# Nanobody substitutions against an HTH cro/C1-type domain

The target was an HTH cro/C1-type domain-containing protein from Lactobacillaceae.

Target sequence: MEVIDTLATLHAERLKQGLSQRELADRIGMKQPQLAKIERLDSVPSFATLNRYAAGLGLKLKLSVIA

Starting nanobody, numbered sequentially along the chain: QVQLVESGGGLVQAGGSLRLSCAVSGRLSSFYLGGWFRQAPGKEREFVATIIGRSGKTLYADSVKGRFTISRDTAKNMVFLQMNSLKIEDTALYYCAVIPFGAGSGGGGYGDGDYWGQGTQVTVSS

The two are predicted to dock like this:
Amino acid sequence: MEVIDTLATLHAERLKQGLSQRELADRIGMKQPQLAKIERLDSVPSFATLNRYAAGLGLKLKLSVIA
Amino acid sequence: QVQLVESGGGLVQAGGSLRLSCAVSGRLSSFYLGGWFRQAPGKEREFVATIIGRSGKTLYADSVKGRFTISRDTAKNMVFLQMNSLKIEDTALYYCAVIPFGAGSGGGGYGDGDYWGQGTQVTVSS
Repeated sequence: MEVIDTLATLHAERLKQGLSQRELADRIGMKQPQLAKIERLDSVPSFATLNRYAAGLGLKLKLSVIA
Repeated sequence: QVQLVESGGGLVQAGGSLRLSCAVSGRLSSFYLGGWFRQAPGKEREFVATIIGRSGKTLYADSVKGRFTISRDTAKNMVFLQMNSLKIEDTALYYCAVIPFGAGSGGGGYGDGDYWGQGTQVTVSS
């Protein structure tokens, strides 16, 4: 649940900044087809990949454990 | 397949308001992104607003923040854009888009440019 909301937020932020998938992928050292899969929810990215995605947009991720 | 029908466009004087509606067919009860884009003549399509399906969080282009409000009605499969304090530069063809959960590569995408409806025209006059 939280991963999907995080992906949706990152995807929306890329669109808000006017960045193409290729531009963001190049920025974070990822191939554009891999980013496309992530944004379609066809692939579950690792936490490291999520952090790179967020960093490319100037954002930071916070991981927390909830009881 | 998901089909989108935009409505609510029209001619309005600067400073006026319009409310756009987007009816989403195909019994889409949930989606992870819904949003609006616009394209003025001779310009590239630009992001306007989005609403995240589960959380309901919203994001806006800086040019419309404070004037436009995106919302949705999940029971009716509708997405709305309330546009207040309209300016001449808001004149554009407005498109709705959604991305359902589990969408594959063949269905076109939110903001990806391959699959758009006809849109609804908004014209702001002086």

All structures and outcomes here are predictions from a modeled interface, not measurements.

## Trial 1: L33->V, L59->F, Y110->F

This set of binder substitutions was predicted to be strongly deleterious, and the starting design remained the running best. L33 in CDR1 had rested against target H11, L59 in CDR2 against target A12, and Y110 in CDR3 against target L15. The variant could not be placed reliably, so no new contacts explained the loss.

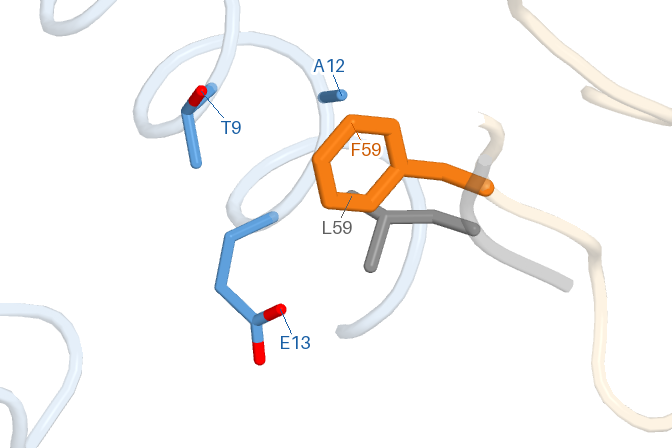
L59->F beside target T9, A12 and E13, with the old side chain gray, the new one orange and target residues blue. In every panel, a dashed line is a polar contact in that particular model; some don't hold up in repeat predictions, and the text doesn't count them.

## Trial 2: R54->F, S105->R, G111->F

Together these were predicted to be beneficial, giving a new running best. In CDR2, F54 kept arginine's contact with target M1 and extended it to I4 and D5. In CDR3, F111 took over target L15 from Y110, while R105 made no lasting contact.

Binder S55 also gained a hydrogen bond and K57 a salt bridge to target D5, and the Y60 backbone bonded to target K16. Either the added nonpolar packing or these polar contacts could have helped.

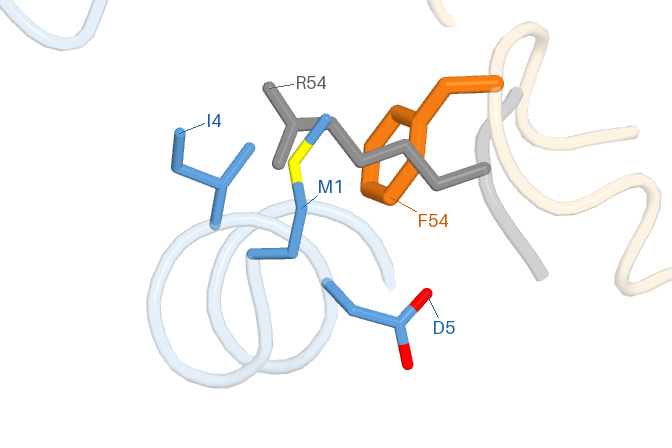
R54->F beside target M1, I4 and D5.

## Trial 3: L59->Y, G102->L, R105->E

The combination was predicted to be deleterious and was dropped. The pose shifted, and Y59 lay against target T9 and A12, where leucine had covered A12 and K16. L102 lost glycine's backbone hydrogen bond to target R40, and position 105 stayed out of contact. Binder Y32 gained a bond to the target A8 backbone, but the K57 and Y60 links to the target disappeared.

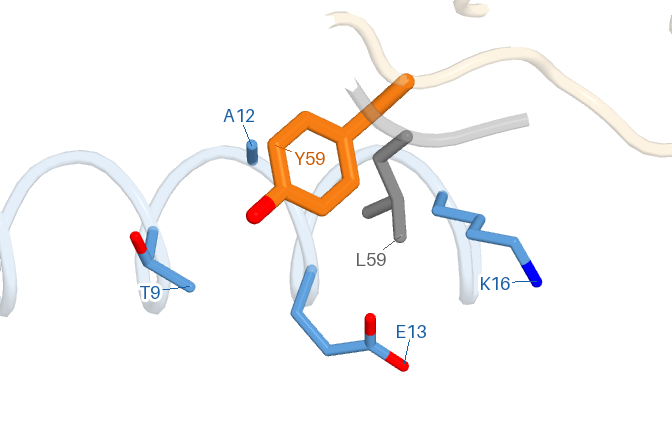
L59->Y beside target T9, A12, E13 and K16.

## Trial 4: I99->V, A103->S, D112->S

These CDR3 substitutions were predicted to be strongly deleterious, leaving the trial 2 design in place. The shorter V99 only grazed target H11, against which isoleucine had packed, and position 103 stayed marginal. S112 removed a like-charge approach to target E39 but also the salt bridge to target R14, which probably mattered more. Binder K57 lost its bridge to target D5 too.

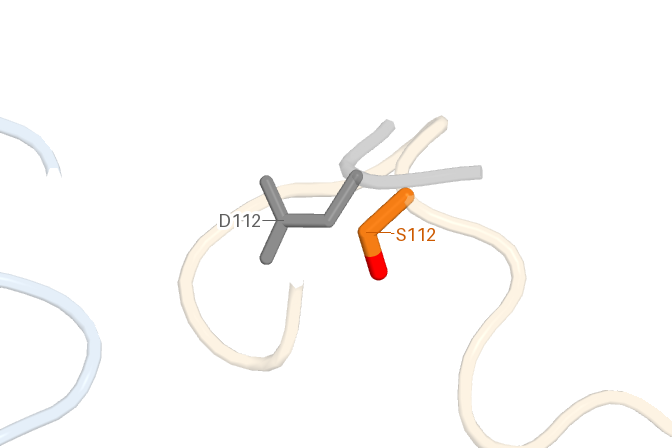
D112->S, with the old binder overlaid on the new pose and no target residue near enough to draw.

## Trial 5: S55->K, R105->Y, D112->T

A strongly deleterious effect was predicted, and none of these was kept. S55 had hydrogen-bonded to target D5 and D112 had paired with target R14, whereas R105 had no stable partner. Threonine cannot form that salt bridge, but without a dependable pose the cause remained uncertain.

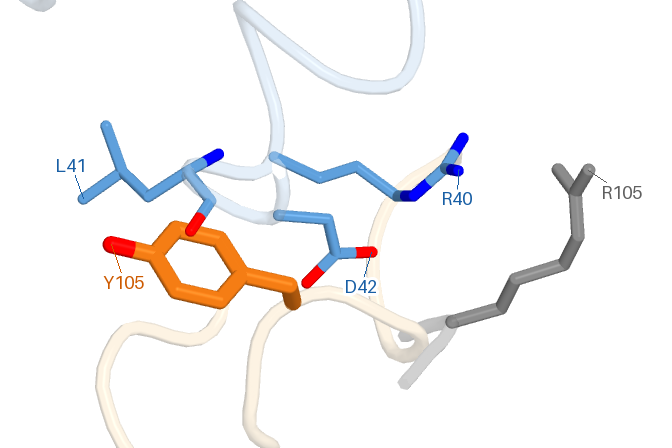
R105->Y beside target R40, L41 and D42, with the variant overlaid on the earlier design's pose.

## Trial 6: L33->I, Y110->N, F111->G

This variant became the running best, as its substitutions were predicted to be beneficial. I33 kept leucine's contact with target H11 but not A12. N110 brushed target R14 and Q21, where tyrosine had been idle. Restoring G111 exchanged packing against target L15 for backbone hydrogen bonds to target H11 and R14, perhaps because glycine let the loop approach the helix closely.

Binder Y32 also bonded to the target A8 backbone and L59 reached target E13, while framework F37 left target L15.

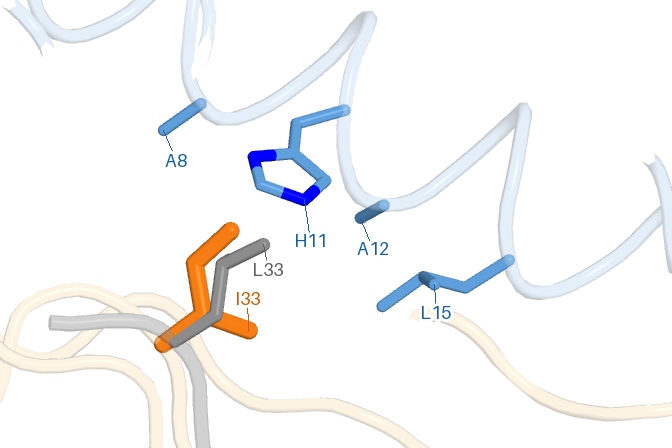
L33->I beside target A8, H11, A12 and L15.

## Trial 7: Y32->H, I33->W, G102->S

These were predicted to be strongly deleterious, so the trial 6 design stood. H32 still sat against target A8 and L41 but lacked tyrosine's hydrogen bond to the A8 backbone. W33 met target L15 instead of H11, suggesting that it was too large for isoleucine's place. S102 lost glycine's faint contact with target R40.

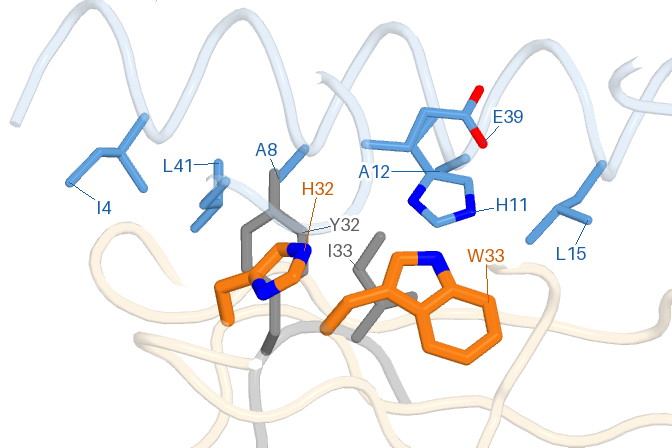
Y32->H and I33->W among target I4, A8, H11, A12, L15, E39 and L41.

## Trial 8: F54->R, P100->D, F101->L

The set was predicted to be beneficial and was carried forward as the running best. The restored R54 lay against target M1, as phenylalanine had, and added a salt bridge to target D5. Arginine suits such a site, with a long aliphatic stem and a charged tip.

In CDR3, D100 made a backbone hydrogen bond to target R40, where proline had made no stable contact, and L101 kept phenylalanine's contact with target L41. Binder I52 also reached target T9. No substitution could be credited alone.

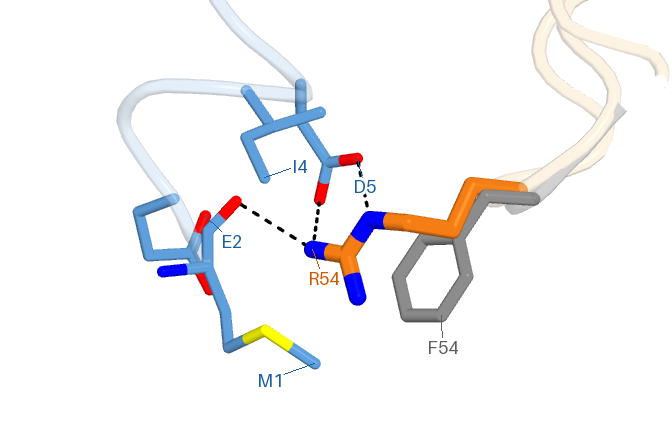
F54->R beside target M1, E2, I4 and D5.

## Trial 9: K57->H, G111->Y, D114->K

Predicted to be strongly deleterious, these were discarded. H57 skimmed target T9 much as lysine had. Y111 lost glycine's backbone bonds to target H11 and R14, and K114 put a positive charge where aspartate had paired with target R40. Binder Y32 also let go of target A8 and L41, and new contacts from F31 and L101 apparently did not compensate.

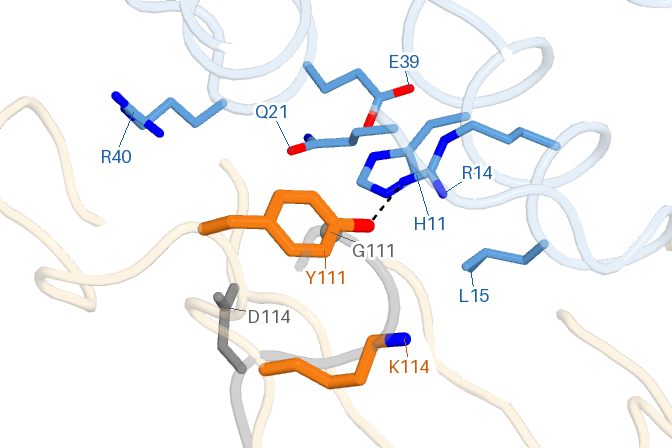
G111->Y and D114->K with target H11, R14, L15, Q21, E39 and R40, the old binder overlaid on the new pose.

## Trial 10: K57->N, I99->Y, L101->A

The running best did not change, since these were predicted to be deleterious. N57 lost lysine's slight contact with target T9. Y99 kept target H11 and reached L15, which binder D112 no longer touched. A101 scarcely reached target L41, so losing leucine's hydrophobic cover there was a plausible cost.

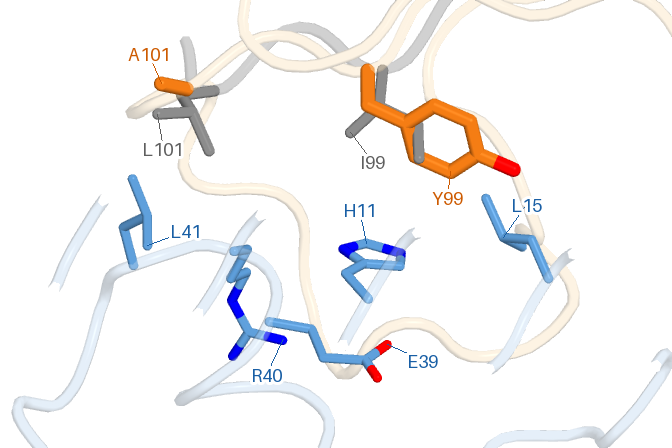
I99->Y and L101->A among target H11, L15, E39, R40 and L41.

## Trial 11: S55->V, K57->R, L59->Y

This CDR2 combination was predicted to be strongly deleterious and was not retained. V55 stayed marginal at target D5, and R57 lost the light touch on target T9. Y59 kept leucine's contacts with target A12 and K16 but not E13. Target K16 also lost its backbone bond from framework Y60 and its salt bridge with D62, possibly because the larger ring disturbed this stretch.

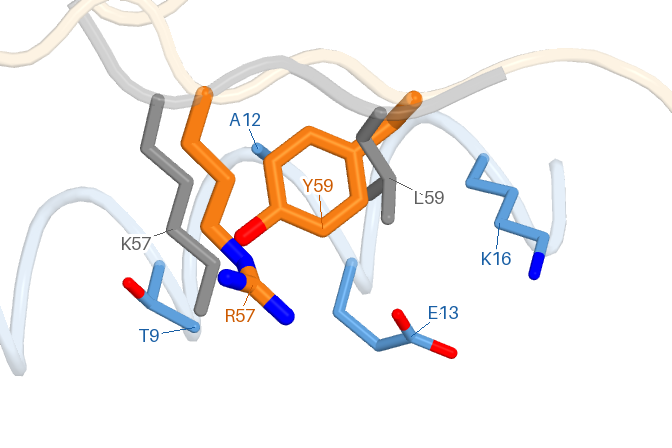
L59->Y and K57->R beside target T9, A12, E13 and K16.

## Trial 12: Y32->L, A103->M, G111->S

The prediction for this set was strongly deleterious, and the trial 8 design stayed ahead. L32 gave up tyrosine's packing and hydrogen bond at target A8 and only grazed L41. M103 lost alanine's weak contact with target R40. Even a small serine at 111 failed to keep the backbone bonds to target H11 and R14, suggesting that they depended on glycine.

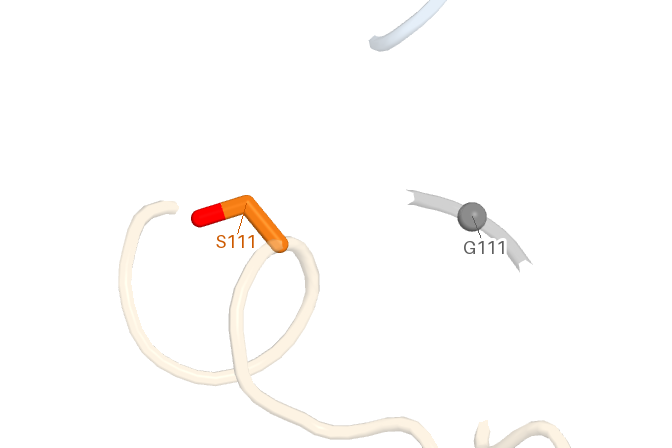
G111->S, with the old binder overlaid on the new pose and no target residue within drawing range.

## Trial 13: Y32->L, N110->L, G111->L

These substitutions were predicted to be strongly deleterious and were set aside. Leucines replaced Y32, which had held target A8 and L41, N110, which had skirted target R14 and Q21, and G111, which had bonded to target H11 and R14. No trustworthy pose emerged, though the result echoed trial 12, which also changed positions 32 and 111.

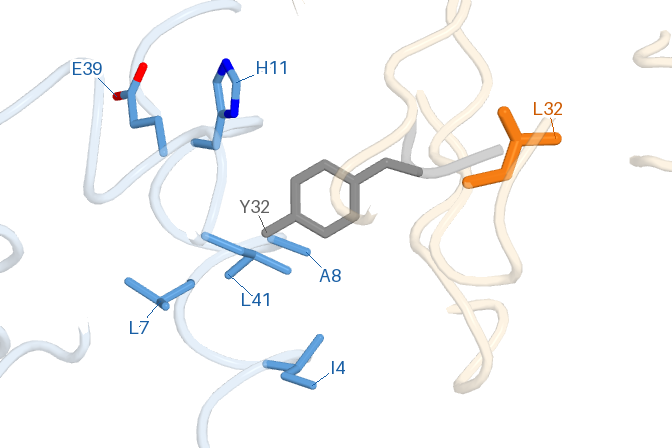
Y32->L among target I4, L7, A8, H11, E39 and L41.

## Trial 14: R54->L, N110->S, D114->G

Nothing was kept from this set, which was predicted to be strongly deleterious. L54 held neither target M1 nor D5, S110 lost asparagine's light contacts, and G114 removed the salt bridge to target R40. Binder S55 and K57 picked up target D5, but Y32 came away from target A8 and L41, so the damage seemed to extend beyond the substituted sites.

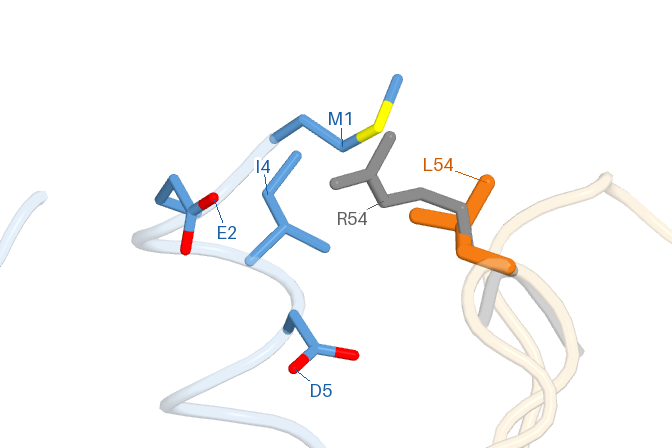
R54->L beside target M1, E2, I4 and D5.

## Trial 15: R54->Y, I99->S, N110->T

Together these were predicted to be strongly deleterious, leaving the running best unchanged. Y54 kept target M1 but could not form arginine's salt bridge to D5. S99 hardly reached target H11, as with valine earlier. T110 gained a backbone bond to target Q21, but binder Y32 lost its hold on target A8 and L41.

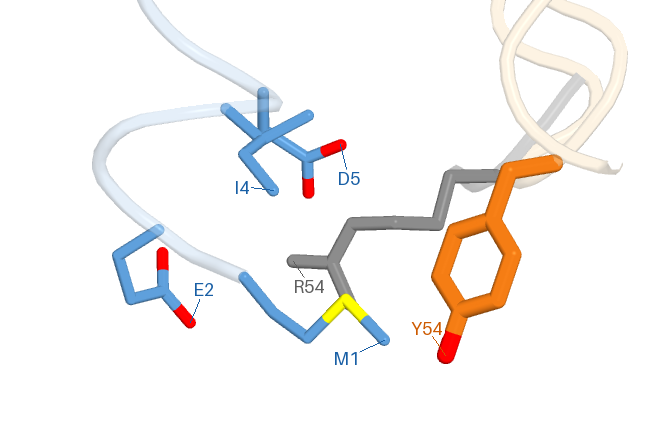
R54->Y beside target M1, E2, I4 and D5.

## Trial 16: I52->Y, R54->I, D112->E

A strongly deleterious outcome was predicted, and the variant was dropped. Y52 added target A12 to isoleucine's contacts with A8 and T9, but I54 lost target D5 and only brushed M1. E112 still touched target L15 yet lost the salt bridge to R14, suggesting that side-chain length mattered as well as charge. Binder Y32 again disengaged from target A8 and L41.

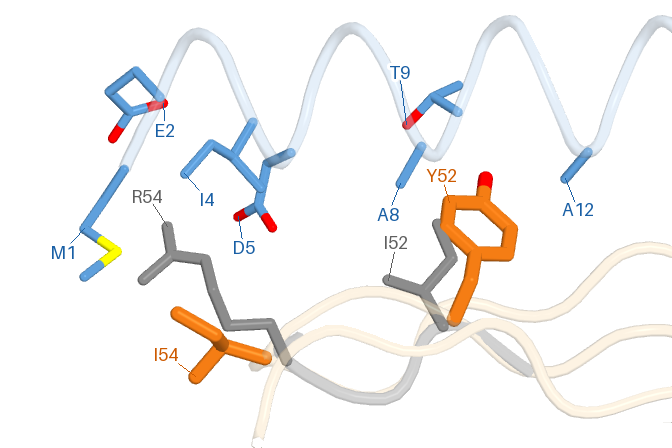
I52->Y and R54->I among target M1, E2, I4, D5, A8, T9 and A12.

## Trial 17: L59->F, D112->N, D114->G

These were predicted to be strongly deleterious and were not adopted. L59 had spanned target A12, E13 and K16, while D112 and D114 had paired with target R14 and R40. Neutralizing both aspartates was a plausible cause, but no reliable pose was available to show it.

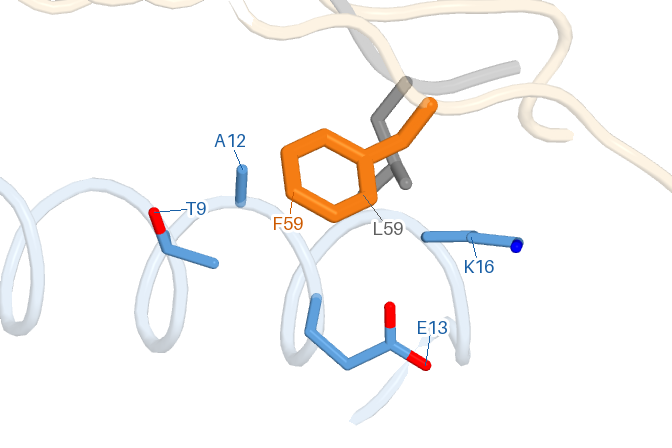
L59->F beside target T9, A12, E13 and K16.

## The resulting design

The trial 8 design was the overall best, with a confidently modeled interface and predicted binding far better than the start. It carried L33->I, P100->D, F101->L, S105->R and Y110->N, while positions 54 and 111 had returned to their original residues.

Final sequence: QVQLVESGGGLVQAGGSLRLSCAVSGRLSSFYIGGWFRQAPGKEREFVATIIGRSGKTLYADSVKGRFTISRDTAKNMVFLQMNSLKIEDTALYYCAVIDLGAGRGGGGNGDGDYWGQGTQVTVSS

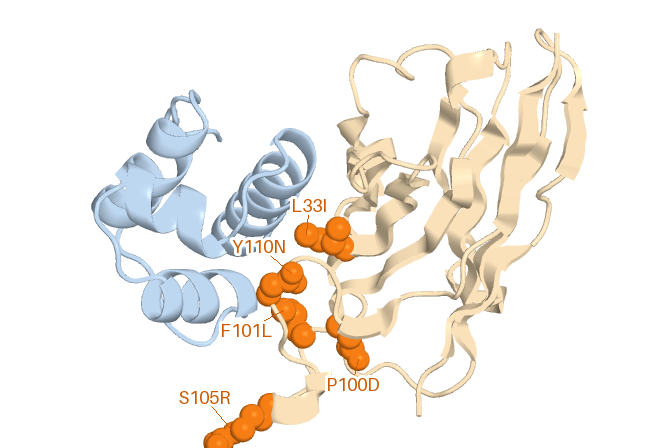
The whole final complex, with the target pale blue, the binder pale orange and side chains that differ from the start as orange spheres.

## What this target wants from a binder

The predictions favored mid-sized aliphatic side chains along the target's first helix: binder I52 against A8 and T9, I33 and I99 against H11, and L59 against A12, E13 and K16. Binder Y32 supplied a ring against target A8 and L41 and a hydrogen bond to the A8 backbone. L101 also covered target L41, and framework F47 lay against target L15 and K16.

Complementary charges accompanied this packing, with binder R54 paired to target D5, D62 to K16, D112 to R14 and D114 to R40. Binder backbone bonds ran from Y60 to target K16, from D100 to R40, and from G111 to H11 and R14. Phenylalanine at 54 and 111 had featured in an earlier gain, but the best design used arginine and glycine.

The predictions disfavored replacing Y32, D112 or D114, placing an aromatic ring at 59, shrinking 99 or 101 to small side chains, and putting valine or tryptophan at 33. Once G111 made its backbone bonds and R54 its salt bridge, every variant replacing either fared far worse. Because substitutions always came in groups, these preferences are inferences from combined changes.